An aspartate sits between two leucines on a helix of the target, an NADH:ubiquinone oxidoreductase 30kDa subunit domain-containing protein from the TACK group. The binder is a nanobody modelled against this helix. Every structure and binding outcome here comes from prediction, and none from measurement.

Target sequence: MSVKVPSSMEELLKLIEEELKPIKVEVKNERRAYVEIRREDVRKAAKLMLDLFEPLRARLSTASAVDCRSHFEILYHFTISQFGAVLTMRCRVPRQRPRISSIADIIYGANFIEREIHDLFGIVFEGHPNLERLILPDDWPEGVYPLRRYG

Starting nanobody: QVQLQESGGGLVQAGGSLRLSCTASGRTVSDYAMGWFRQAPGKDREFVAAISRYGRVTDNAGSVKGRFTISRDNAKNTVYLQMNSLKPEDTAVYYCAASRRLFGEDEDEYAYWGQGTQVTVSS

A model of the two together, with the target as the first chain:
Amino acid sequence: MSVKVPSSMEELLKLIEEELKPIKVEVKNERRAYVEIRREDVRKAAKLMLDLFEPLRARLSTASAVDCRSHFEILYHFTISQFGAVLTMRCRVPRQRPRISSIADIIYGANFIEREIHDLFGIVFEGHPNLERLILPDDWPEGVYPLRRYG
Amino acid sequence: QVQLQESGGGLVQAGGSLRLSCTASGRTVSDYAMGWFRQAPGKDREFVAAISRYGRVTDNAGSVKGRFTISRDNAKNTVYLQMNSLKPEDTAVYYCAASRRLFGEDEDEYAYWGQGTQVTVSS
Repeated sequence: MSVKVPSSMEELLKLIEEELKPIKVEVKNERRAYVEIRREDVRKAAKLMLDLFEPLRARLSTASAVDCRSHFEILYHFTISQFGAVLTMRCRVPRQRPRISSIADIIYGANFIEREIHDLFGIVFEGHPNLERLILPDDWPEGVYPLRRYG
Repeated sequence: QVQLQESGGGLVQAGGSLRLSCTASGRTVSDYAMGWFRQAPGKDREFVAAISRYGRVTDNAGSVKGRFTISRDNAKNTVYLQMNSLKPEDTAVYYCAASRRLFGEDEDEYAYWGQGTQVTVSS
């Protein structure tokens, strides 16, 4: 039996569950879902999504981070034009020594977004080719990150 | 069930090039992630290269990086391994393999295997 290209959010999420064994899947509707993965699986998730870019007319549209006090969340937002959907891959990162593998060498569109998150939250993207201060002035204090919650 | 047949092996001088082919029958190669593995005499079978189901992700073992390129031609139901700058240590039986996973580098992720083709690199 042939393995088919997913033609709906439901079929896509079934493939994701088989390939990644995510922590949690939250389906909002047929056009919006969130998938929580372990941070050590982020590169595997990026490779899975990259392979689906052409068949699903998908792309990484942006990423964001959230300071949840006890931890950070990193959210990679994928637009899936084939069925007009957005899939968000979400990872938790510990607040102490916040580190995760970069996906910039897999999905080039992540390059500047990961630098931005690093600059503003202090999350280290291991293996990023150019993890330099992007937004903040050169004299900005080390260890002070403008989008963290302090207190 | 997919059946895999390798071809294109042979004797080649060091520094030369060779292209291996793997033709599938019974099922289309487009249903599978595909890989090349090799086994030298007295050694364990080792990963050489892999290409994902839809062709966008490829990877090579470190020992062949920059020299070998995996590709696929779904219209011909065939996967290729282009081997350039061959060295005597590349001498091995080369196996084509198919996986039901989207992508894989581990031998145990591959369910279907060809019979192998001999590549011999003389100094």

Both chains are numbered sequentially, without an antibody scheme. The aspartate, target D51, hydrogen-bonds to binder S52 and the backbone of CDR2 residues 54 to 56. CDR1 meets the target's N-terminus, while CDR3 reaches its E19 and L48. Each round mutates the parent sequence, the best design so far.

Round 1 makes Y54L+V57A in CDR2, and predicted binding is reduced. In the parent, Y54 lies against target V5, D51, L52 and P55, and V57 against target K47 and L50. Smaller side chains may cover these patches less well, but the variant has no reliable pose to confirm it.

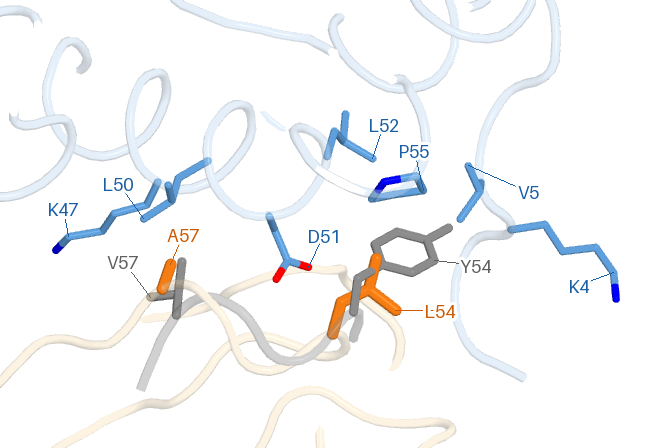
Y54L+V57A beside target V5, K47, L50 and D51, with old side chains gray, new ones orange and target residues blue. Here and below, any dashes link polar atoms that lie close in one sampled model; a bond that most other predictions lack is treated as absent in the text.

In round 2, Y54L+F103W underperforms in silico. The tyrosine is again replaced, while F103 in CDR3, which only grazes target K47, gains a larger ring. The binder's placement is too uncertain to show what either new residue does.

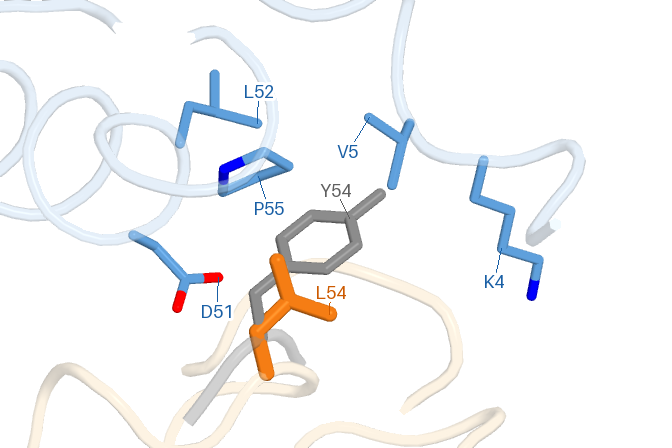
Y54L beside target V5, D51, L52 and P55.

Round 3, Y54L+G104A, comes out behind in the prediction. G104 in CDR3 has no lasting target contact, and no dependable pose emerges. Suspicion falls on the shared Y54L, though it has not appeared alone.

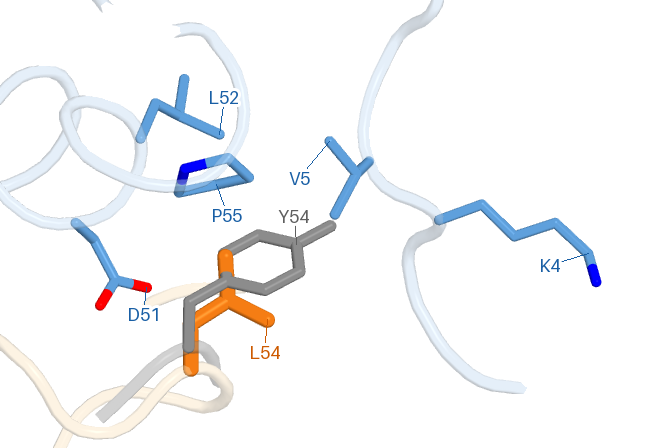
Y54L with target K4, V5, D51 and P55.

With D31E+R56G in round 4, predicted affinity increases greatly, and both mutations enter the parent sequence. In CDR1, a hydrogen bond to target S2 dwindles to a light touch. Position 56 gives up its packing against target L50 and D51 and its salt bridge to target E54, but keeps the backbone bond to D51. Binder Y54 gains a hydrogen bond to the backbone of target K4. Glycine's flexibility may let CDR2 settle better, although the two mutations are not separated.

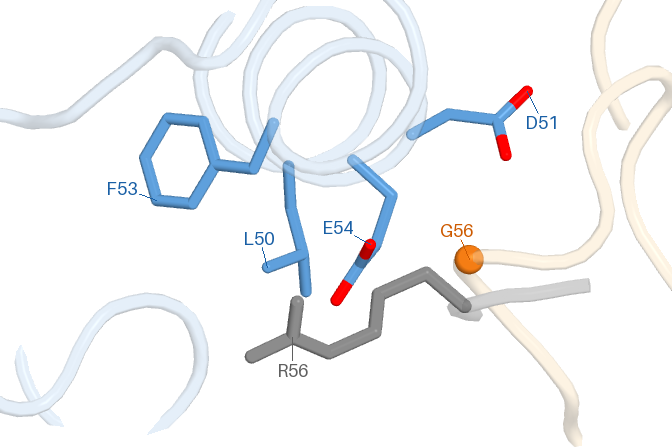
R56G beside target L50, D51 and E54.

Round 5 puts L102F+F103W into CDR3 and is far superior by the score, so both carry forward. F102 keeps the leucine's backbone bond to target E19 and its packing on E19 and L48, then adds target K44 and K47. W103 also rests on K47, where F103 had no stable contact. The broad rings plausibly suit the hydrocarbon stems of these lysines. Binder R53 also gains a backbone bond to target D51.

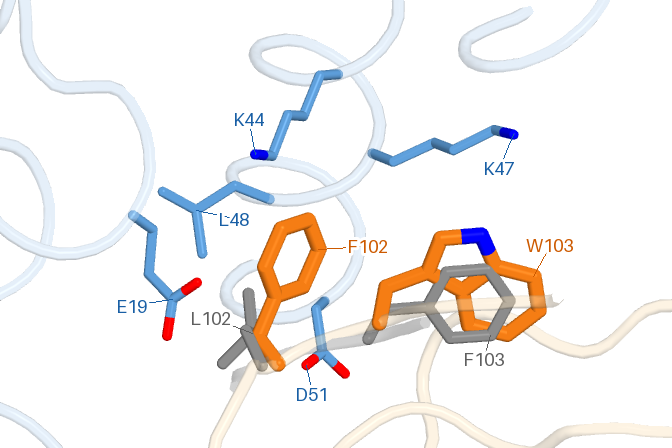
L102F+F103W among target E19, K44, K47 and L48.

Round 6 tries Y54L+G56R+A111D, and predicted affinity decreases sharply. The mutations remove the tyrosine hydroxyl that bonds to target K4, return arginine to CDR2, and charge a CDR3 position with no steady contact. Without a trustworthy pose, blame cannot be divided.

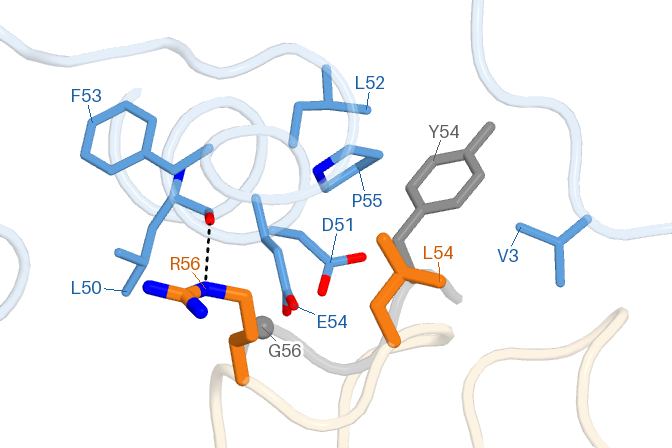
Y54L+G56R near target L50, D51, E54 and P55.

Y54L+G56R, in round 7, falls far behind in the prediction. The pose is again uncertain, so A111D is not needed for the loss. Changing these two residues, whose backbones both hold target D51, is enough.

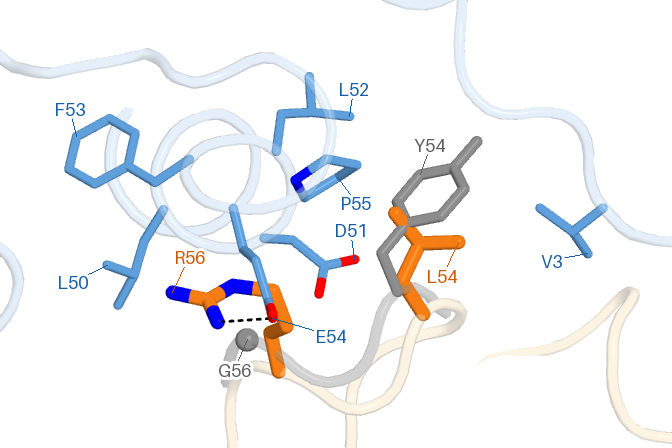
Y54L+G56R with target V3, D51, L52 and E54.

Round 8 combines G56R+V57A and is far inferior by the score. R56 regains packing on target L50 and D51, but A57 loses both and keeps only target K47, while binder Y54 leaves target P55. New salt bridges from binder D59 and E105 to target K47, and from binder E109 to target K44, do not compensate. A poorer CDR2 fit is a plausible cause.

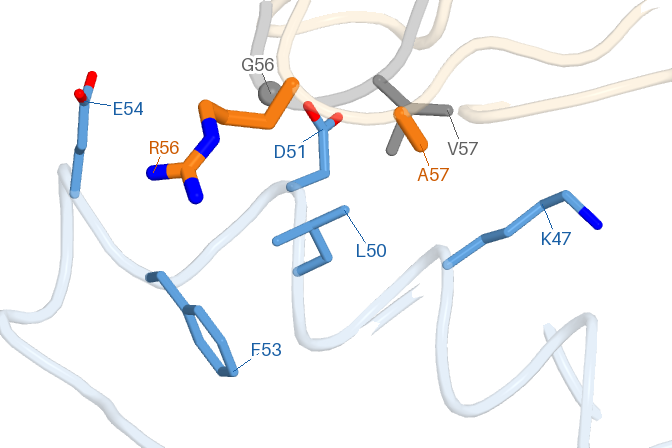
G56R+V57A beside target K47, L50 and D51.

Round 9 applies Y54L+V57A to the current parent, and predicted binding is strongly reduced. The mutations remove the hydroxyl bonded to target K4 and trim the valine covering target K47, L50 and D51. Even with the aromatic CDR3 pair, no convincing pose forms.

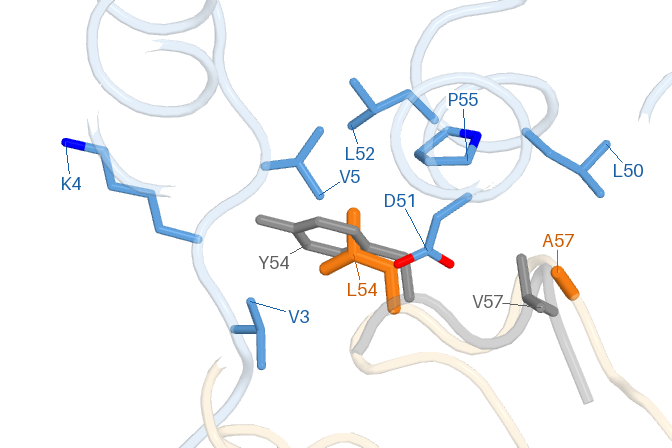
Y54L+V57A near target K4, V5, L50 and D51.

In round 10, E31D+Y54L underperforms heavily in silico. E31 rests on target S2 in the parent, and Y54 links the target's N-terminal loop to the D51 helix. Shortening both may loosen that edge, but the new contacts are unresolved.

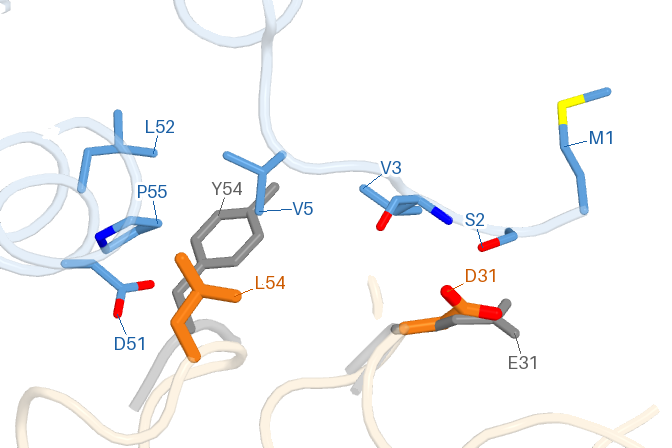
E31D+Y54L laid onto the parent's pose, near target S2, V5 and D51.

Round 11, E31D+G56R+Y110F, is inferior by the score. D31 loses touch with target S2, and CDR3 position 110 has no steady contact with either ring. R56 lies on target L50 and D51 while binder V57 loses its D51 packing, suggesting that the arginine competes with its neighbour.

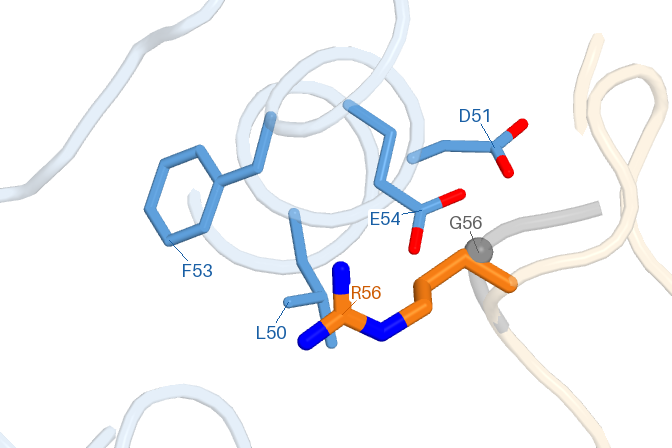
G56R beside target L50, D51, F53 and E54.

With R27E+R100K+F102V in round 12, predicted affinity decreases steeply. R27 in CDR1 only brushes target M1 and S2, as R100 in CDR3 does target E19. Losing the well-packed F102 ring is the likeliest cause, but the variant cannot be placed with confidence.

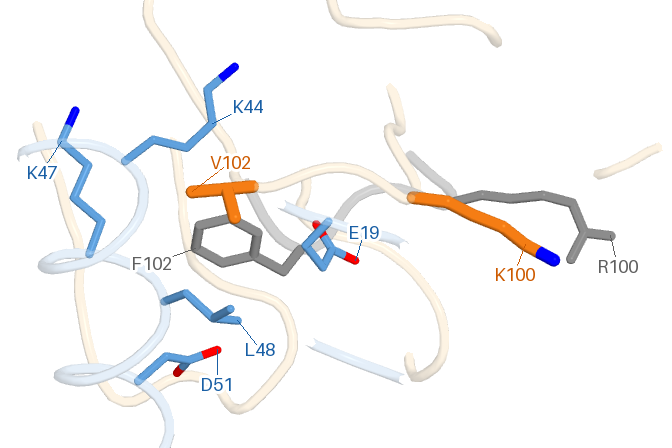
R100K+F102V near target E19, K44, K47 and L48.

Round 13 makes E31D+Y54L+D106T and comes out ahead in the prediction, becoming the parent sequence. D31 now forms a salt bridge with target K4. L54 packs against target K4, V5 and D51 and keeps its backbone bond to D51, giving up the K4 hydrogen bond and target L52 and P55. Binder S30 and R53 also engage K4, with R53 releasing target V3, E19 and D51, and binder D59 pairs with target K47.

Only D106T separates this design from round 10, so it makes the difference in this background. Yet this CDR3 position has no steady target contact before or after, and the contacts do not explain its effect.

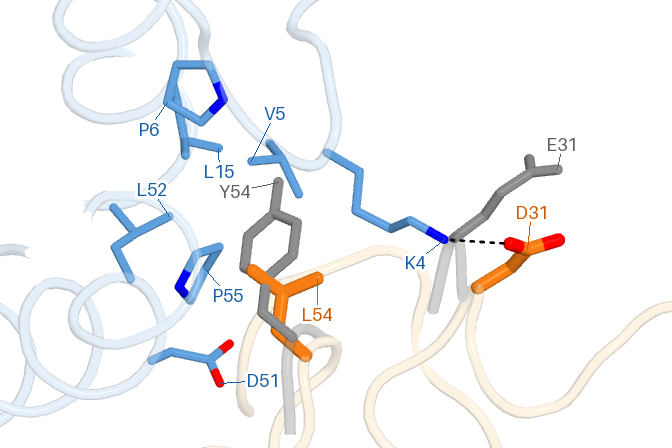
E31D+Y54L beside target K4, V5 and D51.

For S52P+L54G in round 14, predicted binding is greatly reduced. Proline lacks the serine hydroxyl that bonds to target D51 and constrains the backbone, while glycine has no side chain to lay on target K4 and V5. Either could unseat CDR2, and no reliable pose remains.

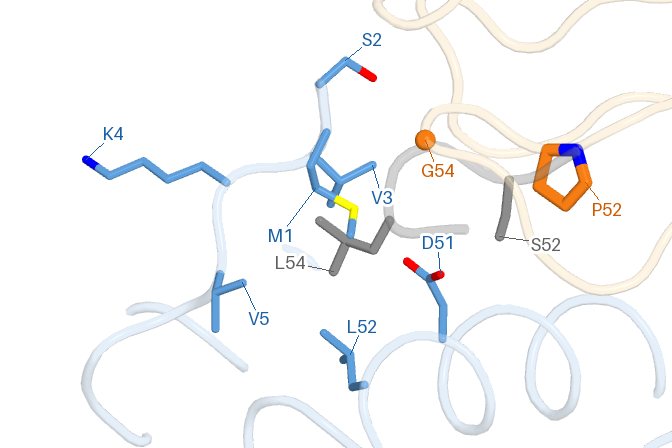
S52P+L54G near target K4, V5 and D51.

Round 15, G56D+R101A, is far inferior by the score. R101 in CDR3 sits near the like charge of target K21, but bonds to the backbone of target E18 and pairs with E19, which alanine's side chain cannot do. D56 also brings an acid toward target D51. Both may hurt, though the pose is too doubtful to tell.

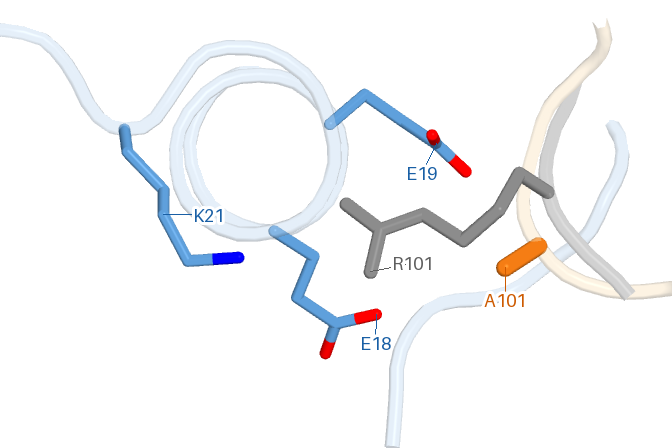
R101A laid onto the parent's pose, beside target E18, E19 and K21.

In round 16, S30R+R53K+F102S underperforms by a wide margin in silico. R30 trades a backbone bond to target K4 for packing on target M1, and K53 sets a like charge near K4. S102 adds a hydrogen bond to target E19 but abandons K44, K47 and L48, while binder R101 loses its salt bridge. Lost aromatic packing and charge repulsion may both contribute.

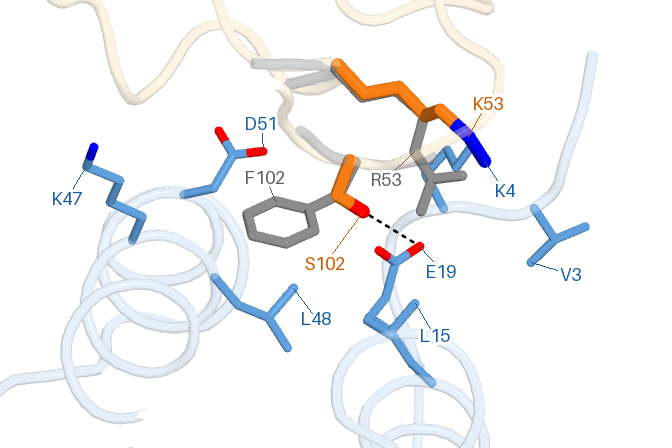
R53K+F102S among target K4, E19, K47 and L48.

The best design is that of round 13, with predicted binding much improved over the start. It carries Y54L+R56G+L102F+F103W+D106T, position 31 having returned to aspartate.

Final sequence: QVQLQESGGGLVQAGGSLRLSCTASGRTVSDYAMGWFRQAPGKDREFVAAISRLGGVTDNAGSVKGRFTISRDNAKNTVYLQMNSLKPEDTAVYYCAASRRFWGETEDEYAYWGQGTQVTVSS

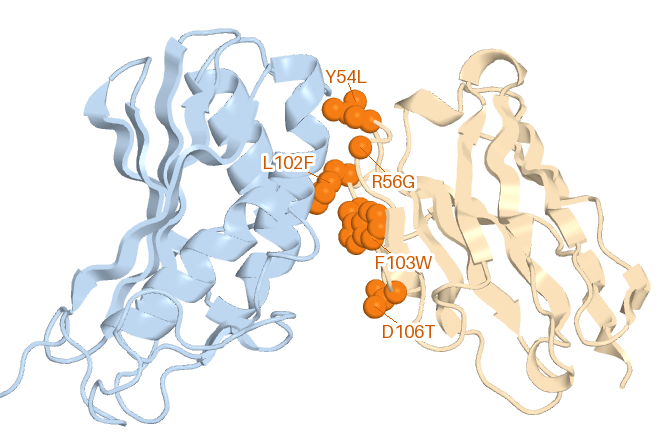
The final complex, with the target pale blue, the binder pale orange and side chains that differ from the start as orange spheres.

The predictions favor a CDR2 that grips target D51 through S52 and the backbone of residues 54 to 56, with glycine at 56 and valine at 57 against the helix. In CDR3 they favor aromatics at 102 and 103 over the patch formed by target K44, K47 and L48, and arginine at 101 facing target E19. Binder acids meet the target's lysines: D31 with K4, D59 and E105 with K47, and E109 with K44.

Binder position 54 depends on context, since leucine displaces tyrosine successfully only alongside D31 and T106. The predictions disfavor designs with a charged residue at 56, smaller side chains at 57, 101 or 102, or proline at 52 with glycine at 54, although each of these warnings comes from mutations made in combination.